Fitting a helical minibinder to a nuclear transport factor 2 family protein

How does a small helical protein cover a surface that is greasy in one place and charged right beside it? Our target, a nuclear transport factor 2 family protein from Actinoplanes, poses that problem. Nonpolar loop and strand residues lie next to a helix bearing glutamates and an arginine, and covering such charges is costly unless they find partners.

The target sequence is: MDDHAALIELLGRYADVADLKQFTDLPGRVLTDPVTLDFSSVVEVPPMTLPLPEYVEILRGSFAPFTATHHAITGHVVEIDGDHATVHAHVRAEHWTPSGDRWLVVGFYDNEAVRTPRGWRLSRVKLTVAHQENPHLAPQAG

The starting binder, 79 residues long, is: QSNKEEYQMYKFRLKGIAGEARQILEEDPDNDELRDALKKIEEFVRENKEALENGNSDEIFEEFEKKFDELFSALREAQ

Computed backbone of the complex, before any changes:
Amino acid sequence: MDDHAALIELLGRYADVADLKQFTDLPGRVLTDPVTLDFSSVVEVPPMTLPLPEYVEILRGSFAPFTATHHAITGHVVEIDGDHATVHAHVRAEHWTPSGDRWLVVGFYDNEAVRTPRGWRLSRVKLTVAHQENPHLAPQAG
Amino acid sequence: QSNKEEYQMYKFRLKGIAGEARQILEEDPDNDELRDALKKIEEFVRENKEALENGNSDEIFEEFEKKFDELFSALREAQ
Repeated sequence: MDDHAALIELLGRYADVADLKQFTDLPGRVLTDPVTLDFSSVVEVPPMTLPLPEYVEILRGSFAPFTATHHAITGHVVEIDGDHATVHAHVRAEHWTPSGDRWLVVGFYDNEAVRTPRGWRLSRVKLTVAHQENPHLAPQAG
Repeated sequence: QSNKEEYQMYKFRLKGIAGEARQILEEDPDNDELRDALKKIEEFVRENKEALENGNSDEIFEEFEKKFDELFSALREAQ
């Protein structure tokens, strides 16, 4: 698989981890250890670098309240500079509670990746929120 | 001020970790170690909210970090 195709697939694998609850796939297949997270657009927190085992549990806990989630990722723009790359994409993320209420996030990923001996891995995940519906349902709300 | 910024990052991390802990406890309600660790940090945060949010006590923040580490350790052992 060429580098461009691998980078597109990598972001799809990140979405699958959440939607199919495959959180053990993050280490060694999707993310670097440590990983840098920039969710400053959705919560008032600076960018932070975390050990990957901790981020795995944060994601597992964040998705636990929902009976289903689905991340549609499209419109990839990939730029490769040697062993580093950026991957821009549009995201529409839907999260349903047991009562059937839905938290919607519409926005953009502007992620960074590095080439490792085992292939490309995301080293920085940045989400920019364009719009939300029912943001009070977010795990980070309140 | 560095405690204030670090607490904001830990607060984000705690919400995720506490969510996972509550899910585990729903399926394993007899996990007293995890339950006690979660209760201890949530009560500590409630009792010291102003000091933590303002970052004005190194001792309060250091105690928070210790409780966070205990919760994360208990979570990892429950898996």

Every structure and outcome here is a computer prediction, and none has been measured.

The binder's first helix runs from E5 and M9, near target P46, through F12, R13 and K15 to Q23, near target A64. Its third helix brings F72 and L75 against the target's acidic helix. Each step makes one mutation in the current lead, which at first is the starting design.

Is I17L, in the first helix, affinity-enhancing, affinity-reducing or neutral? Neutral, by prediction. Leucine rests on target E57 and I58 just as isoleucine does, and a few contacts elsewhere come and go. The two isomers seem to serve equally, and the lead keeps I17.

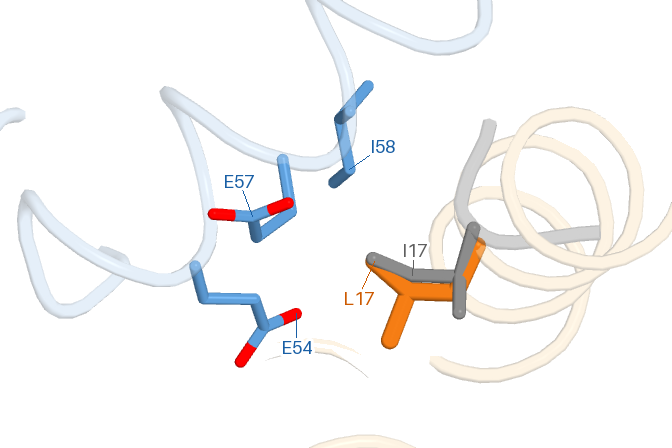
I17L beside target E54, E57 and I58, with the old side chain in gray, the new one in orange and target residues in blue. Each close-up shows one of several predicted models, with close polar atoms joined by dashes; the discussion ignores those that don't recur across predictions.

Does F68V, in the third helix, make binding stronger or weaker? Far weaker, the model predicts, with no reliable placement of the binder. F68 only grazes target E54, so its target contacts do not explain this. Perhaps the large ring supports the binder's own helical bundle in a way valine cannot.

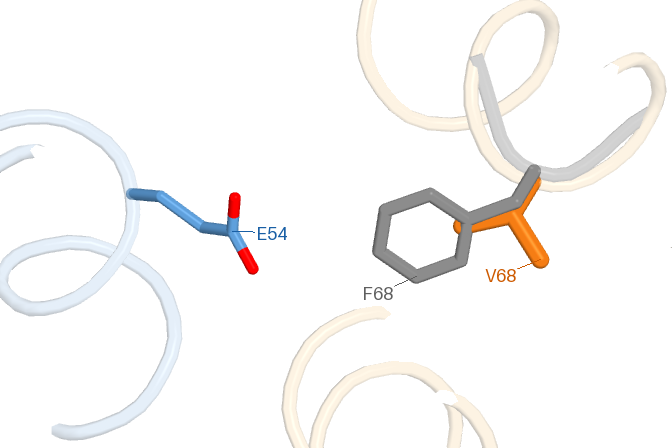
F68V near target E54, with the variant laid onto the earlier pose.

Should we prioritize K15Q when choosing binders to make? No, predicted binding falls. Binder K15 lies against target Q140 and hydrogen-bonds to its backbone, whereas glutamine only brushes Q140 and G142. Binder F12 also loses its contact with target F39 and its own backbone hydrogen bond to Q140, suggesting a looser hold on this loop.

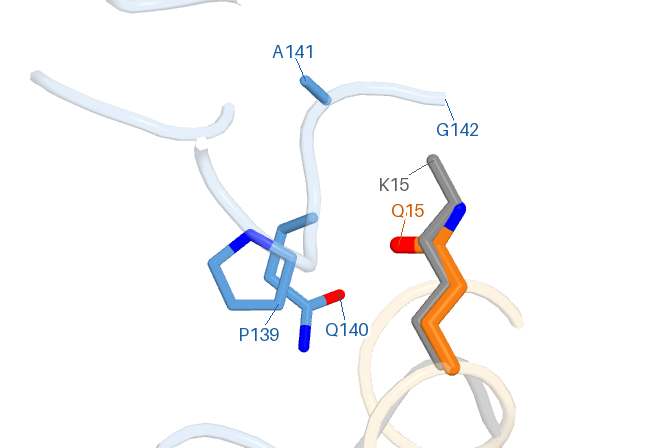
K15Q beside target P139, Q140, A141 and G142.

How does G16L alter the way the binder recognises the target? Predicted recognition worsens greatly. Binder G16 sits just within reach of target E57, I58, G61, S62 and Q140. Leucine does pack against I58, but the binder shifts, with M9 leaving target V45 and F12 leaving F39 and V43. The likely trouble is too little room for a side chain.

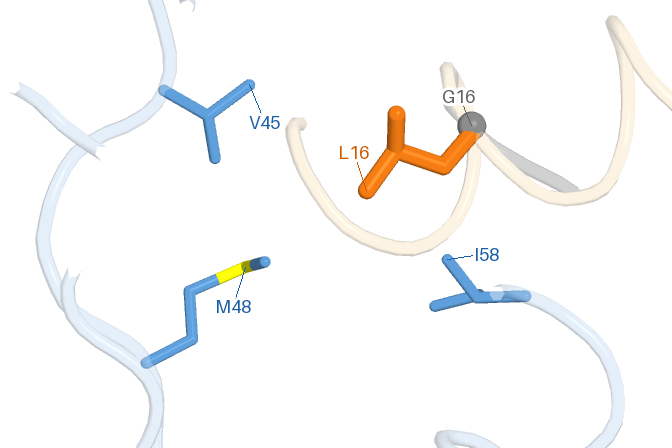
G16L with target V45, M48 and I58, the old binder laid onto the new pose.

Is a colleague right to think that K15N binds more poorly than the current lead? No, computed binding is comparable, and the lead keeps K15. Asparagine, like glutamine, gives up the hydrogen bond to target Q140, so that bond alone cannot explain the earlier loss. This time binder F12 keeps its contacts, which may be the difference.

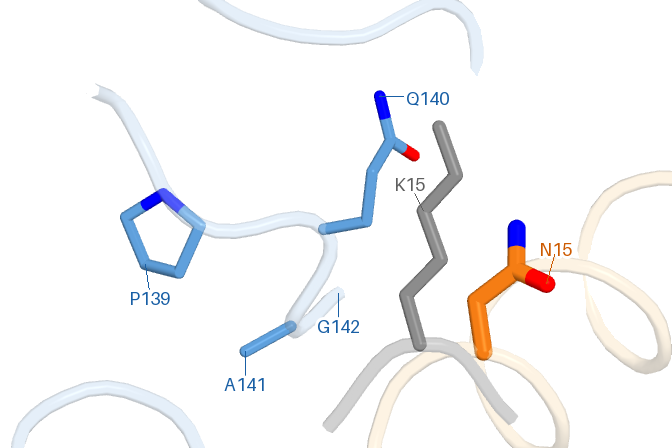
K15N beside target P139, Q140, A141 and G142.

Up, down or flat: where does R13Y take binding? Sharply down in the prediction, with no convincing complex. Binder R13 lays its chain along target M48, L50 and I58 and ends in a salt bridge to E54. Tyrosine offers nonpolar surface, but its rigid ring carries no charge to answer the glutamate.

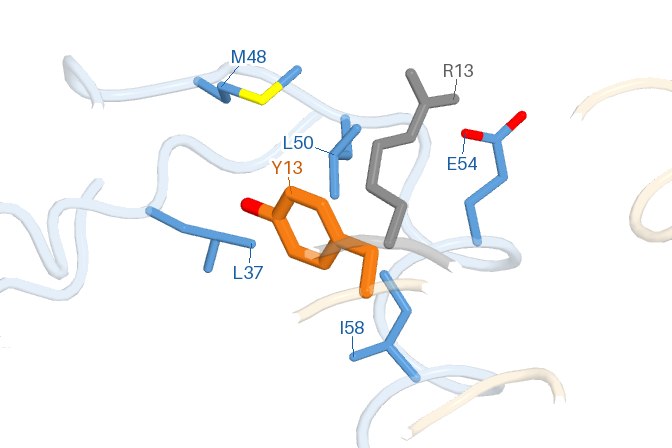
R13Y among target L37, M48, L50, E54 and I58.

Does R13W enhance affinity, reduce it or leave it alone? It greatly reduces predicted affinity, and again the model cannot place the binder with confidence. Tryptophan brings still more surface for the target's nonpolar residues, yet it too lacks arginine's flexibility and positive tip.

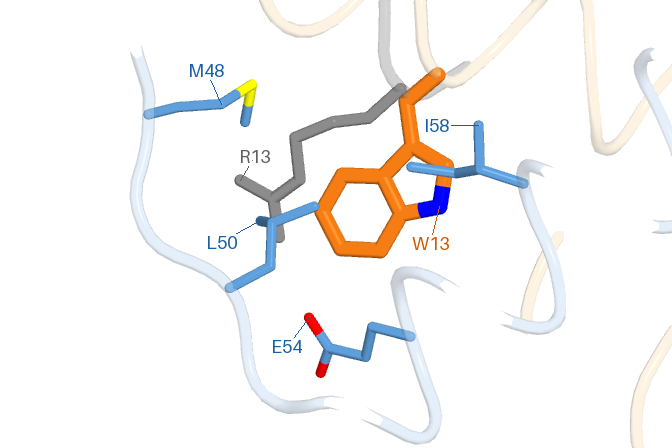
R13W among target M48, L50, E54 and I58.

Which word suits the binding of R13T, stronger or weaker? Weaker, and by a wide predicted margin, with no dependable pose. Threonine is small, so excess bulk cannot explain all three replacements. The position probably needs what arginine combines, a long reach across the nonpolar patch and a charge for target E54.

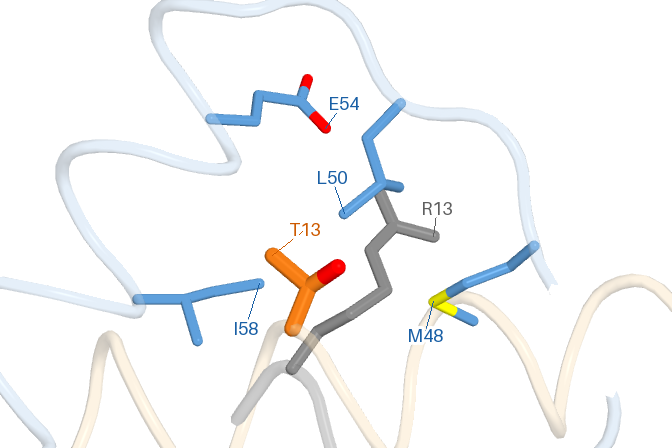
R13T among target M48, L50, E54 and I58.

Does F72W, in the third helix, deserve priority? Yes, predicted binding rises. Phenylalanine packs against target E54 and E57, and tryptophan keeps both while extending to P53. A broad ring plausibly suits the proline and the carbon stems of the glutamates. The gain comes even though binder E20 loses its salt bridge to target R60, and the current lead now carries W72.

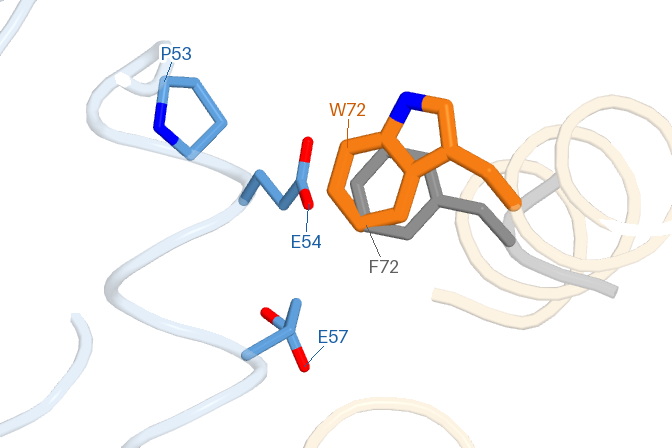
F72W against target P53, E54 and E57.

What does E20G do to recognition? It is essentially unchanged in the model, so E20 stays. This first-helix glutamate leans on target R60 but sits near the like charge of E57. Glycine merely grazes G61, and binder I17 loses contact with E57 and I58. Relief from repulsion may roughly cancel the lost packing.

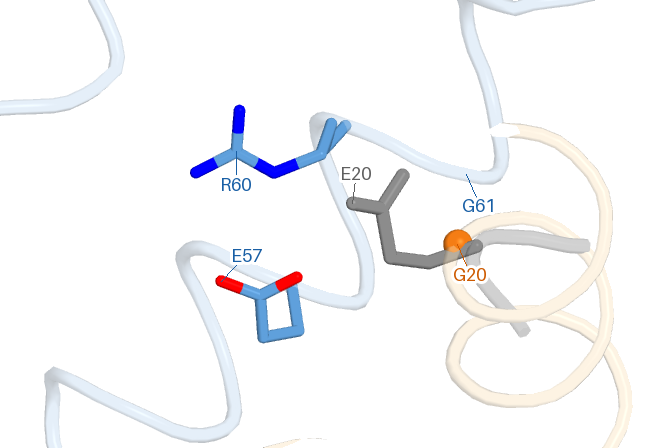
E20G near target E57, R60 and G61.

Would our colleague be right that G16N binds more poorly than the current lead? Yes, predicted binding is far poorer. Asparagine reaches target I58 and A141, but binder M9 loses V45, and F12 loses both F39 and the backbone bond to Q140. A polar and a nonpolar side chain both disturb the same neighbours, which points to crowding.

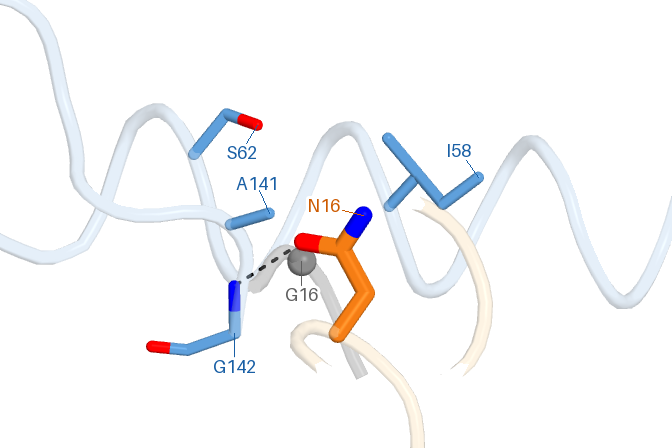
G16N among target I58, S62, A141 and G142.

Does L75I send binding up, down or flat? Down, according to the prediction. From the third helix, leucine packs on target E57, which isoleucine hardly reaches, and binder I17 loses E57 and I58 as well. Branching nearer the backbone probably puts the same carbons in a less useful place.

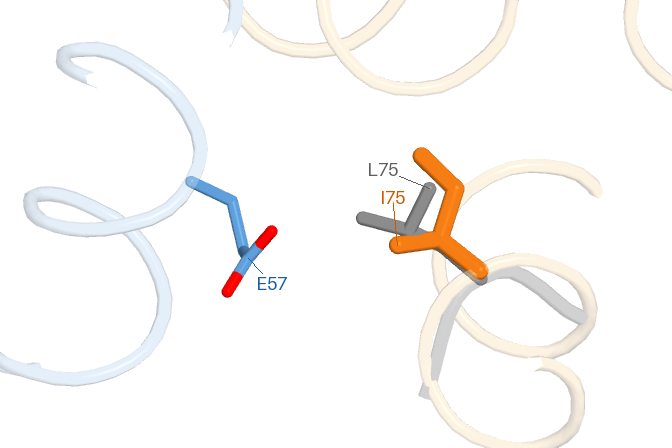
L75I beside target E57.

How would you classify F12H: affinity-enhancing, affinity-reducing or neutral? Strongly affinity-reducing by prediction, and no trustworthy pose emerges. Binder F12 nestles against target F39, V43, M48 and Q140 and makes a backbone hydrogen bond to Q140. Histidine is aromatic too, but smaller and polar, and presumably a poor match for this greasy hollow.

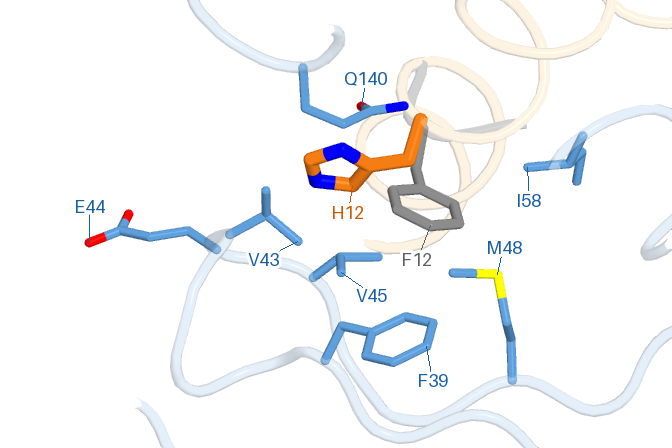
F12H among target F39, V43, E44, V45, M48, I58 and Q140, with the variant laid onto the earlier pose.

Is binding stronger or weaker with Q23N? Stronger, the model predicts. In the current lead, this glutamine far along the first helix only skims target R60 and A64, while asparagine settles against A64. The shorter amide may fit that small side chain better, although the contact change is modest. N23 joins W72 in the lead.

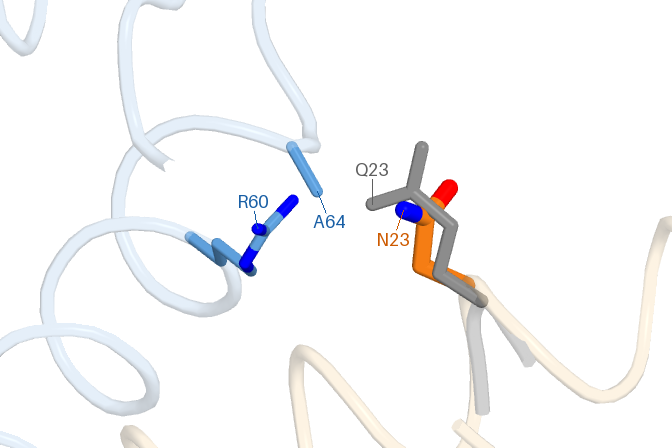
Q23N near target R60 and A64.

Should E20K go high on our list to make? No, predicted binding falls steeply, and the binder finds no credible position. Glutamate here has the same charge as nearby target E57, so reversal looks attractive. But lysine would bring a positive charge toward R60, which its predecessor leans on. That repulsion is a possible cause, though there is no reliable structure to check.

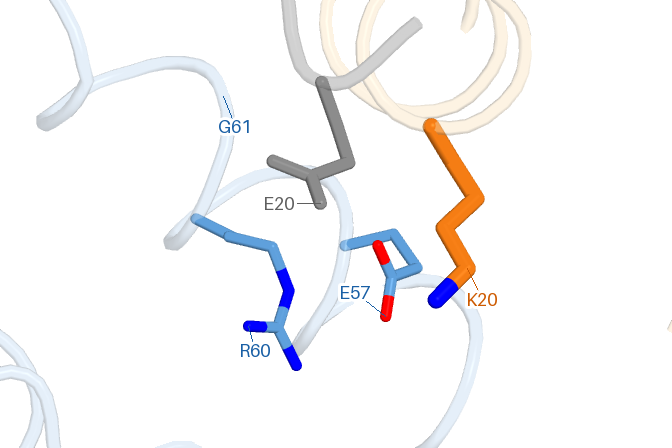
E20K near target E57, R60 and G61.

How does E20T change recognition of the target? Predicted recognition improves. Threonine trades the packing on target R60 and the like-charge encounter with E57 for hydrogen bonding to the backbone of E57 and G61. Binder I17 loses its contacts, as it does with glycine at position 20. Since glycine also removes the charge without a gain, the new hydrogen bonding probably makes the difference. The lead takes T20.

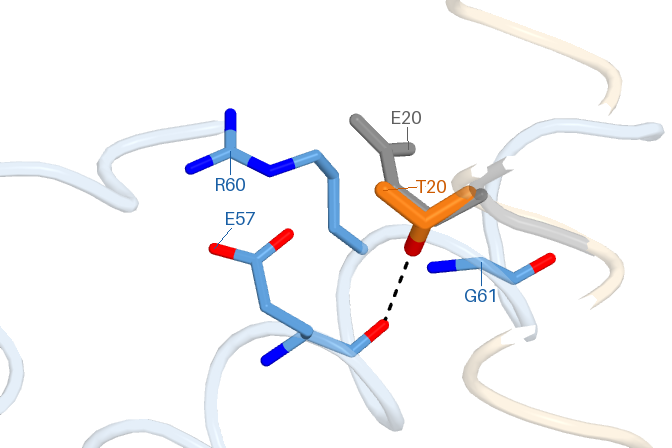
E20T near target E57, R60 and G61.

The best design overall therefore carries F72W, Q23N and E20T. It is predicted to bind far better than the start, with a confidently modelled interface that also includes a salt bridge from binder R76 to target E57.

Its sequence is: QSNKEEYQMYKFRLKGIAGTARNILEEDPDNDELRDALKKIEEFVRENKEALENGNSDEIFEEFEKKFDELWSALREAQ

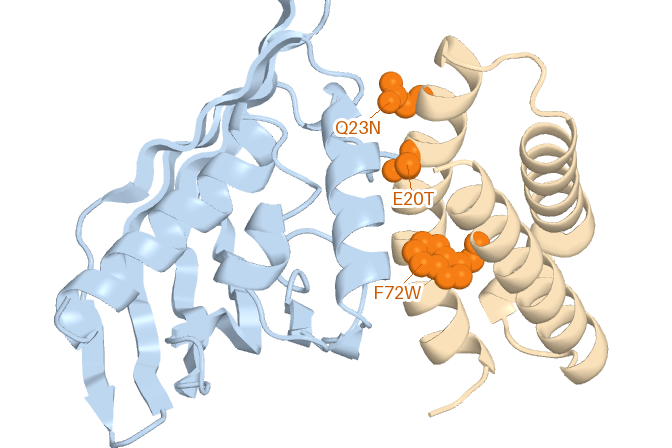
The final complex, with the target in pale blue, the binder in pale orange and the side chains that differ from the start as orange spheres.

So what does this target want? The predictions favor a first helix anchored by phenylalanine at binder position 12, in the target's nonpolar hollow, and arginine at 13, reaching across to target E54. They favor glycine at 16, a small hydroxyl at 20 for the target's backbone, and a short amide at 23 against target A64. In the third helix they favor tryptophan at 72 and leucine at 75 over the acidic helix, with phenylalanine retained at 68. There is some freedom at 17, isoleucine or leucine, and at 15, lysine or asparagine.

They argue against histidine at 12, uncharged replacements at 13, glutamine at 15, added bulk at 16, lysine at 20, valine at 68 and isoleucine at 75.